Nanobody swaps against the molybdopterin synthase sulfur carrier subunit

The starting design is this nanobody: QVQLVESGGGLVQAGGSLRLSCAASGSTFNIQSMGWYRQAPGKQRELVAVIWIGGSTDYADSVEGRSTISSDNAKNTVYLQLSSLKPEDTAVYYCNALKLLSRTDPRFKDYWGQGTQVTVSS

Its target is the molybdopterin synthase sulfur carrier subunit: MTTIRVVLPAPLRTMVGLEREVDVTVQGEVTQRAVLDVLEREYPALLGTIRGRADGRRRAFIRFFACEEDLSHEDPDAPLPEAVVAGREPYIVLGAMAGG

The predicted pose of the binder on its target:
């Protein structure tokens, strides 16, 4: 089991009642998909806000970062960087949110 | 603190073009994206376009194919080129910058300009 620090945009944190980063516990290989799957399972209100409900693809105006690299176009099943897995760096969800 | 100054708004005939500019100044390191929103009378503010650190871009469906967001390499300045303008593009256009405040306790803050009016006549 691996605990991943996840940072969400403020509108999404407010939607689910979080004030700070959220810890996500992943079993098995730590990938972007695994982190997001656990996040959406733990916080169902996030379904459809980061990834599309029908296709599971990253929504427009959403980007994923870690270790100062844009991971948004990387294979979602590739392992996350070692620094993220070790808890030294967060996995960051950035969003430009409509209606705000 | 980040200060954002928009320019380039004005009156244009339908089918015309405008180029909006936004210069960021102050503590501009760790800006993760810059972009444009717009708000028409009686409507909610909506996203128009965003350019992210590293150069990738996103566009709202309503302006895709009619707009280009770009940045100056050495500057904290972004541009929005709007073409084939329609009366429904009439709005106040706001520049936005999203900044990461701290790497060790990462939090984000939005900064906004005062807005520039774009009016498209038929």
């Amino acid at each position: 089991m691996t605990t991943i620090r996840v940072v969400l945009p403020a509108p999404l944190r407010t939607m689910v009642g979080l004030e700070r980063e959220v810890d996500v516990t992943v079993q098995g290989e730590v990938t972007q998909r695994a982190v997001l799957d656990v996040l959406e399972r733990e916080y169902p209100a996030l379904l459809g806000t980061i990834r599309g409900r029908a296709d599971g693809r990253r929504r427009a105006f959403i980007r994923f970062f870690a270790c100062e690299e844009d991971l948004s176009h990387e294979d979602p099943d590739a392992p996350l960087p070692e620094a993220v897995v070790a808890g030294r760096e967060p996995y960051i969800v950035l969003g430009a949110m409509a209606g705000g | 603190q980040v200060q954002l100054v928009e320019s380039g708004g004005g009156l244009v005939q339908a089918g015309g073009s405008l180029r909006l500019s936004c210069a960021a100044s102050g503590s501009t390191f760790n800006i993760q994206s810059m972009g444009w929103y717009r708000q028409a009378p009686g409507k909610q503010r909506e996203l128009v376009a965003v350019i992210w650190i590293g150069g990738s871009t996103d566009y709202a469906d309503s302006v895709e194919g009619r707009s280009t967001i770009s940045s100056d390499n050495a500057k904290n300045t972004v541009y929005l080129q709007l073409s084939s303008l329609k009366p429904e593009d009439t709005a106040v256009y706001y520049c936005n910058a999203l900044k990461l405040l701290s790497r060790t306790d990462p939090r984000f803050k939005d900064y906004w300009g005062q807005g520039t009016q774009v009016t498209v006549s038929s």

Numbering is sequential along each chain. The nanobody's CDR2 lies across target F61, R63 and F65, with W52 also reaching target L94, G95 and A96, and framework L47 alongside. In CDR3, R103 pairs with target E68 and E89, while P106 and F108 rest on hydrophobic strand residues. All structures and effects here come from comparing computer predictions, not from measurement. Every swap is in the nanobody, and each candidate is judged against the incumbent, the best design so far.

1. Q: What does S56G do in CDR2? A: Predicted affinity is about the same, so the incumbent stays. Glycine gives up the serine's hydrogen bond to target R63, which appears dispensable.

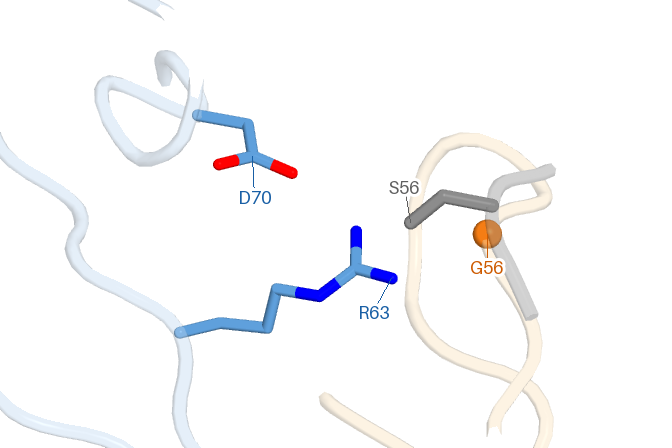
S56G near target R63 and D70, with the old side chain gray, the new orange and target residues blue in the close-ups. The close-ups each come from a single predicted structure, whose polar contacts are dashed; a bond that most other predictions lack is treated as absent in the text.

2. Q: How does L98F/L100M fare in CDR3? A: Computed binding goes down, and the pair is dropped. L98 only grazed target L94 and G95, and L100 had no stable partner. The candidate has no reliable pose, so neither swap can be singled out.

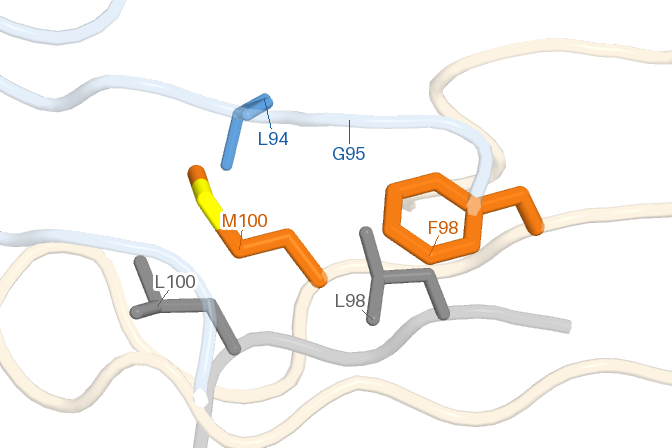
L98F/L100M with target L94 and G95.

3. Q: What follows from D105E in CDR3? A: Computed binding holds level, and the incumbent stays. The longer acid turns a glancing contact with target R20 into a salt bridge, perhaps too exposed to water to add much.

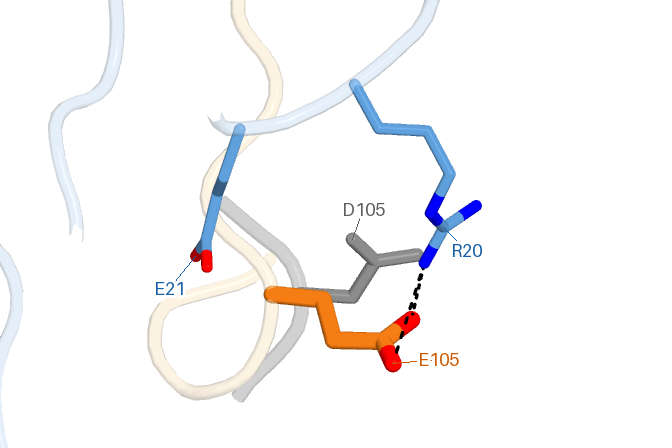
D105E with target R20 and E21.

4. Q: What about W52F/S56K in CDR2? A: It is expected to reduce affinity and is dropped. No dependable pose emerges. A smaller ring may cover less of the tryptophan's broad footprint, and lysine may be repelled by target R63, but the effects are not separated.

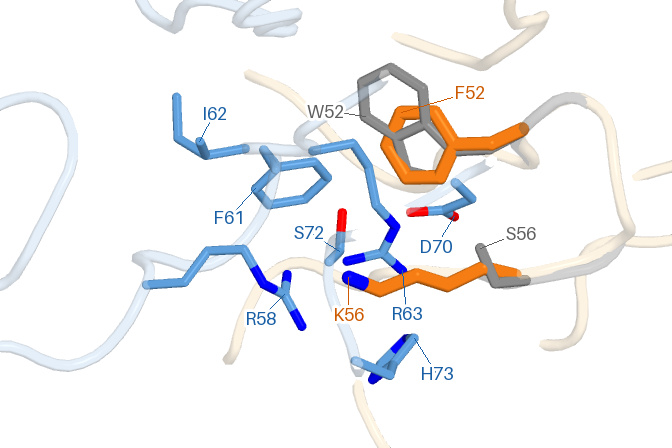
W52F/S56K laid onto the earlier pose, with target residues including F61, R63 and D70.

5. Q: How does S56I/R103Q/D105F compare? A: Predicted affinity is lower, and the incumbent stays. The swaps remove the groups that hydrogen-bond to target R63 and form salt bridges with target E68 and E89. With the new pose uncertain, the cause is unresolved.

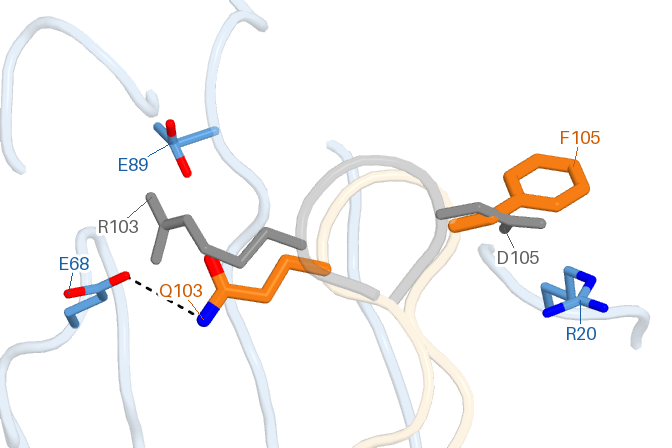
R103Q/D105F with target R20, E68 and E89.

6. Q: What does D58G do in CDR2? A: It is predicted to impair binding and is dropped. D58 lay against target F61 and formed a salt bridge with R63. Glycine can do neither, which may explain why no convincing pose is found.

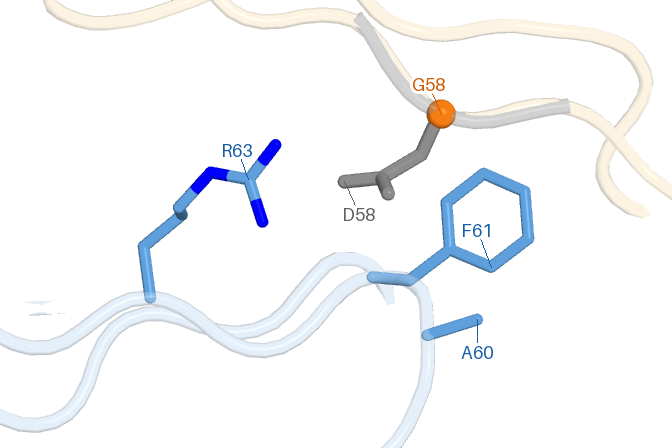
D58G laid onto the earlier pose, with target A60, F61 and R63.

7. Q: What comes of S33F/L100Q, in CDR1 and CDR3? A: Computed binding goes up, making this the incumbent. Neither old residue had a consistent partner. Q100 still has none, but F33 settles on target G95 and A96, while nanobody W52 trades G95 for F65. Small target residues plausibly leave room for a ring, though this candidate cannot divide the credit.

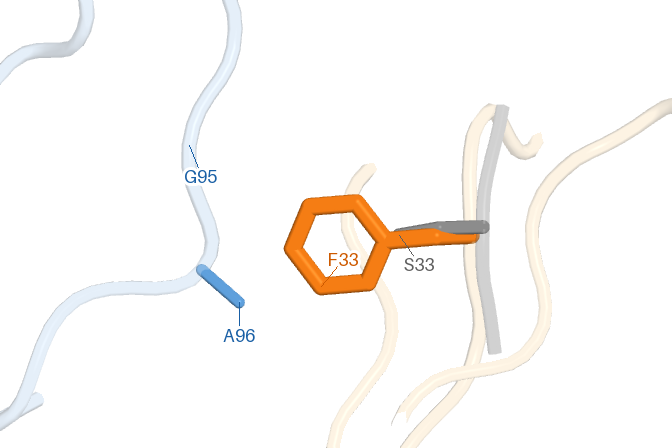
S33F with target G95 and A96.

8. Q: How does T104P fare in CDR3? A: Predicted affinity is higher, and the swap is kept. Threonine had no steady contact, and proline only brushes target R5. Neighboring P106 shifts from target E21 to P90, although D105 nears the like-charged E21. Proline may help by stiffening the loop.

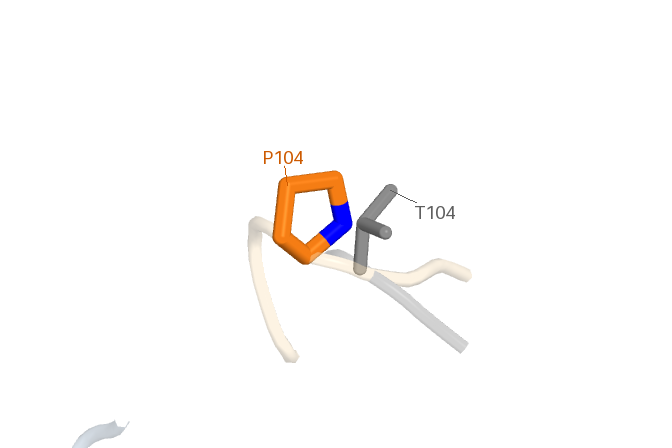
T104P, with no target residue close enough to draw.

9. Q: What about I53K in CDR2? A: It is expected to leave affinity much the same and is not kept. I53 has no lasting target contact in this incumbent, and lysine finds none. Nanobody F108 slips off target V7 without evident cost.

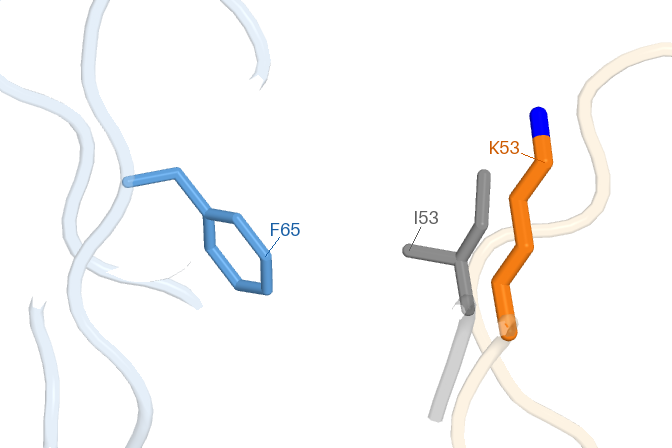
I53K with target F65.

10. Q: What does F108L do in CDR3? A: Computed binding goes down sharply, so F108 stays. Its ring spans target V7, I92 and L94, whereas leucine misses I92, and nanobody P106 leaves target P90. This hydrophobic strand surface seems to need the larger side chain.

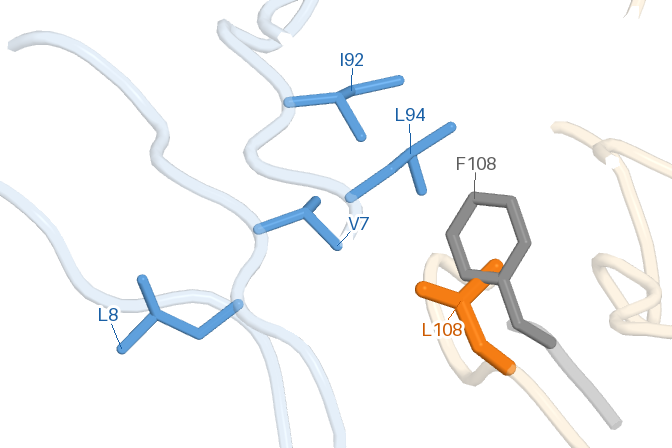
F108L with target V7, L8, I92 and L94.

11. Q: How does T57A compare in CDR2? A: Predicted affinity hardly moves, and the incumbent stays. Both residues merely skim target R63, so there seems to be little to lose.

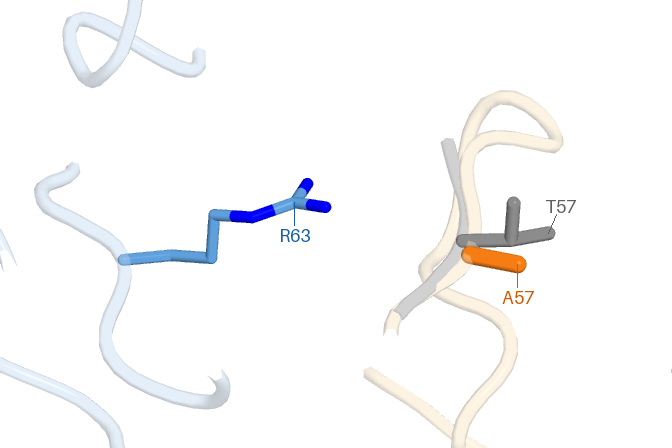
T57A with target R63.

12. Q: What follows from S56N/F108L? A: Predicted affinity is far lower, and the pair is dropped. N56 leans on target R63 and moves the hydrogen bond to target D70, while L108 holds only target L94. F108L alone fared similarly, so it probably accounts for the fall.

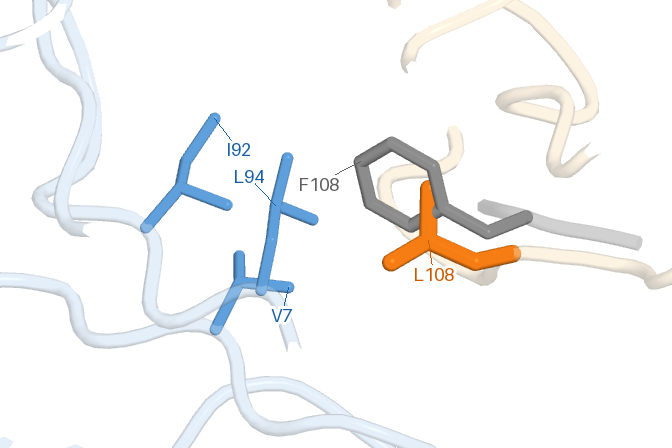
F108L with target V7, I92 and L94.

13. Q: What comes of I53V/L98T/R103Y? A: The trio is expected to reduce affinity and is dropped. V53 picks up target F65 as nanobody W52 loses it, and T98 gives up a faint touch on target L94. Y103 lies against target E68 and E89 and hydrogen-bonds to E89, but the salt bridges vanish. Lost charge pairing is a plausible cause, though not isolated.

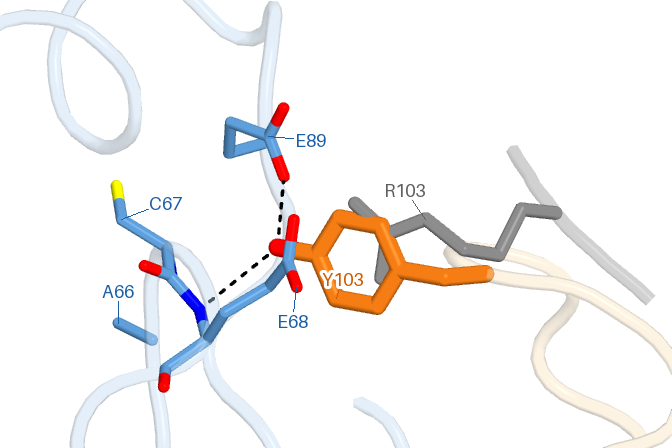
R103Y with target A66, C67, E68 and E89.

14. Q: What does F33M do in CDR1? A: It is predicted to impair binding, so F33 stays. Methionine leaves target G95 and scarcely reaches A96. A flat ring seems to suit this exposed backbone better, suggesting that S33F contributed in candidate 7.

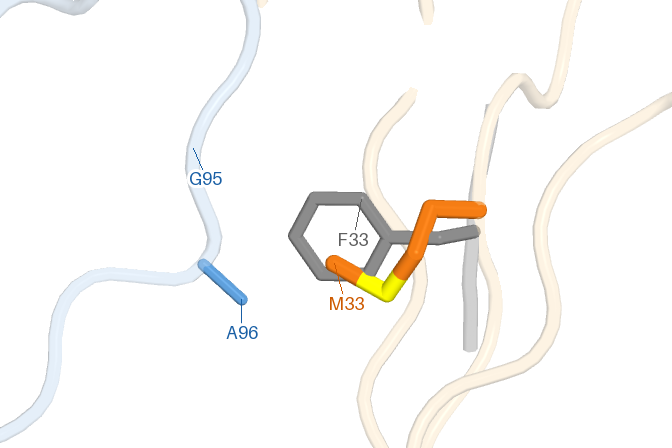
F33M with target G95 and A96.

15. Q: How does W52Y fare in CDR2? A: Computed binding goes down steeply, and the swap is dropped. Tyrosine keeps target R63 and hydrogen-bonds to the F61 backbone, but loses the packing on F61, F65 and L94. Nanobody F108 also lets go of target I92. The polar bond apparently cannot replace tryptophan's broad surface.

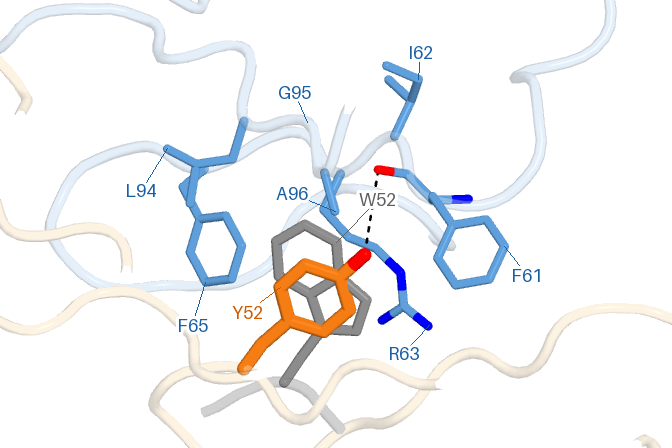
W52Y with target residues including F61, R63, F65 and L94.

16. Q: What about Q32M in CDR1? A: It is expected to enhance affinity and becomes the incumbent. Glutamine rested on target L94, and methionine adds F65. A nonpolar chain of similar length likely suits these hydrophobic neighbors better than an amide.

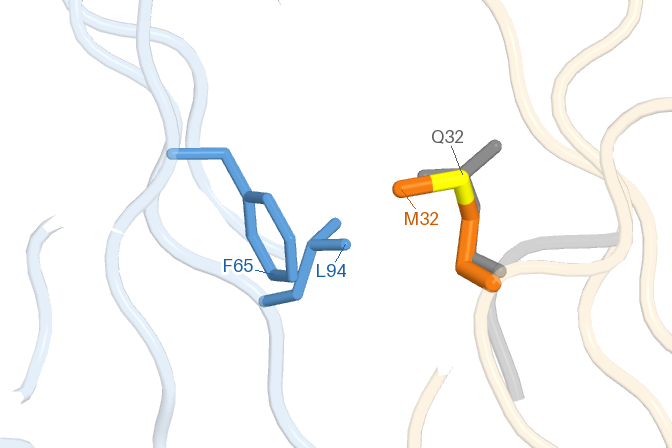
Q32M with target F65 and L94.

17. Q: What follows from W52Q in CDR2? A: Predicted affinity is far lower, so W52 stays. No trustworthy pose remains. Glutamine presumably cannot cover target F61, R63, F65 and L94 as the large ring does.

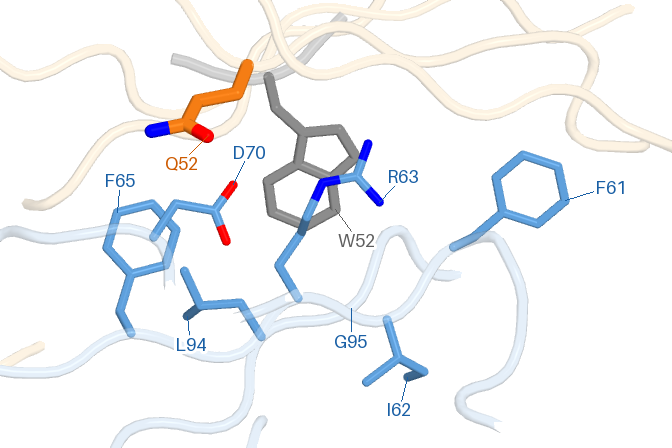
W52Q with target residues including F61, R63, F65 and L94.

18. Q: What does I53K do on the present incumbent? A: Computed binding is about level, and the swap is not kept. This time I53 does touch target F65, and lysine loses that contact. Nanobody M32 and W52 may already cover F65 well enough.

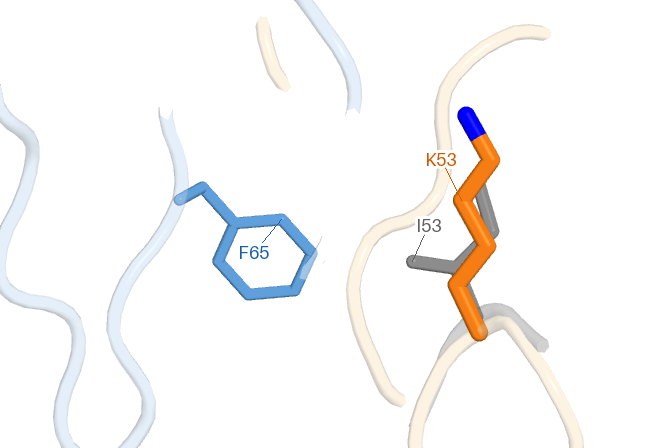
I53K with target F65.

19. Q: How does S56G/L98F/D110S compare? A: It is predicted to improve binding and becomes the incumbent. G56 gives up the hydrogen bond to target R63, F98 moves from target L94 to G100, and S110 hydrogen-bonds to the target G99 backbone, where aspartate had no steady partner. Nanobody F33 gains target G99 and G100, and framework Y37 leaves target M97 for the A96 backbone. A better grip on the target's tail may explain the gain, but no swap earns sole credit: S56G alone was neutral, and L98F was part of the pair dropped in candidate 2.

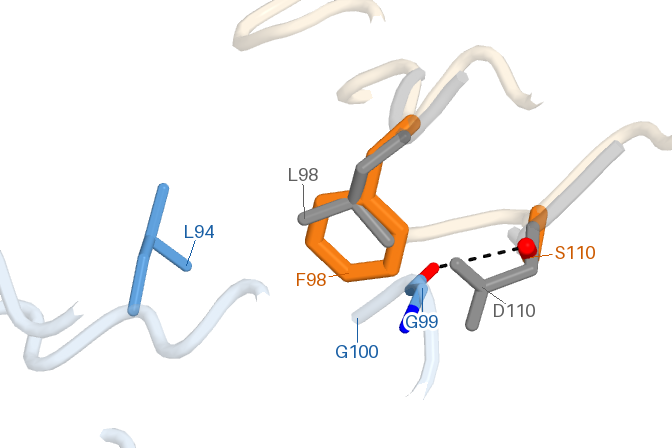
L98F/D110S with target L94, G99 and G100.

The best design overall carries Q32M/S33F/S56G/L98F/L100Q/T104P/D110S, with a confidently modelled interface and far higher predicted affinity than the start: QVQLVESGGGLVQAGGSLRLSCAASGSTFNIMFMGWYRQAPGKQRELVAVIWIGGGTDYADSVEGRSTISSDNAKNTVYLQLSSLKPEDTAVYYCNAFKQLSRPDPRFKSYWGQGTQVTVSS

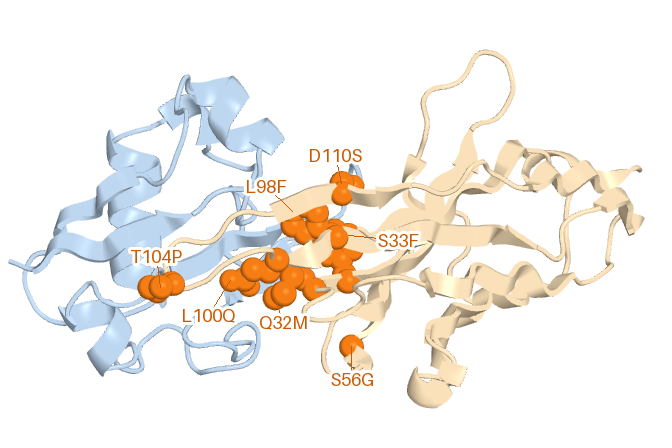
The final complex, with the target pale blue, the nanobody pale orange and changed side chains as orange spheres.

The predictions favor large nonpolar side chains on this target's strands: nanobody W52 across target F61, R63, F65 and L94, F108 on target I92 and L94, and M32 on target F65 and L94. They favor an acid at nanobody position 58 facing target R63, proline at 104 and, less certainly, arginine at 103 facing target E68 and E89. The target's tail, A96 to G100, appears to suit a flat ring at nanobody position 33. In the final model it also meets nanobody F98 and forms backbone hydrogen bonds with Y37, N96 and S110, whose separate contributions are untested.

The predictions argue against shrinking nanobody W52 or F108, removing D58, or replacing the ring at 33 with a flexible chain. Nanobody positions 53, 56, 57 and 105 tolerate the single swaps tried, and a new salt bridge or hydrogen bond does not by itself ensure higher predicted affinity.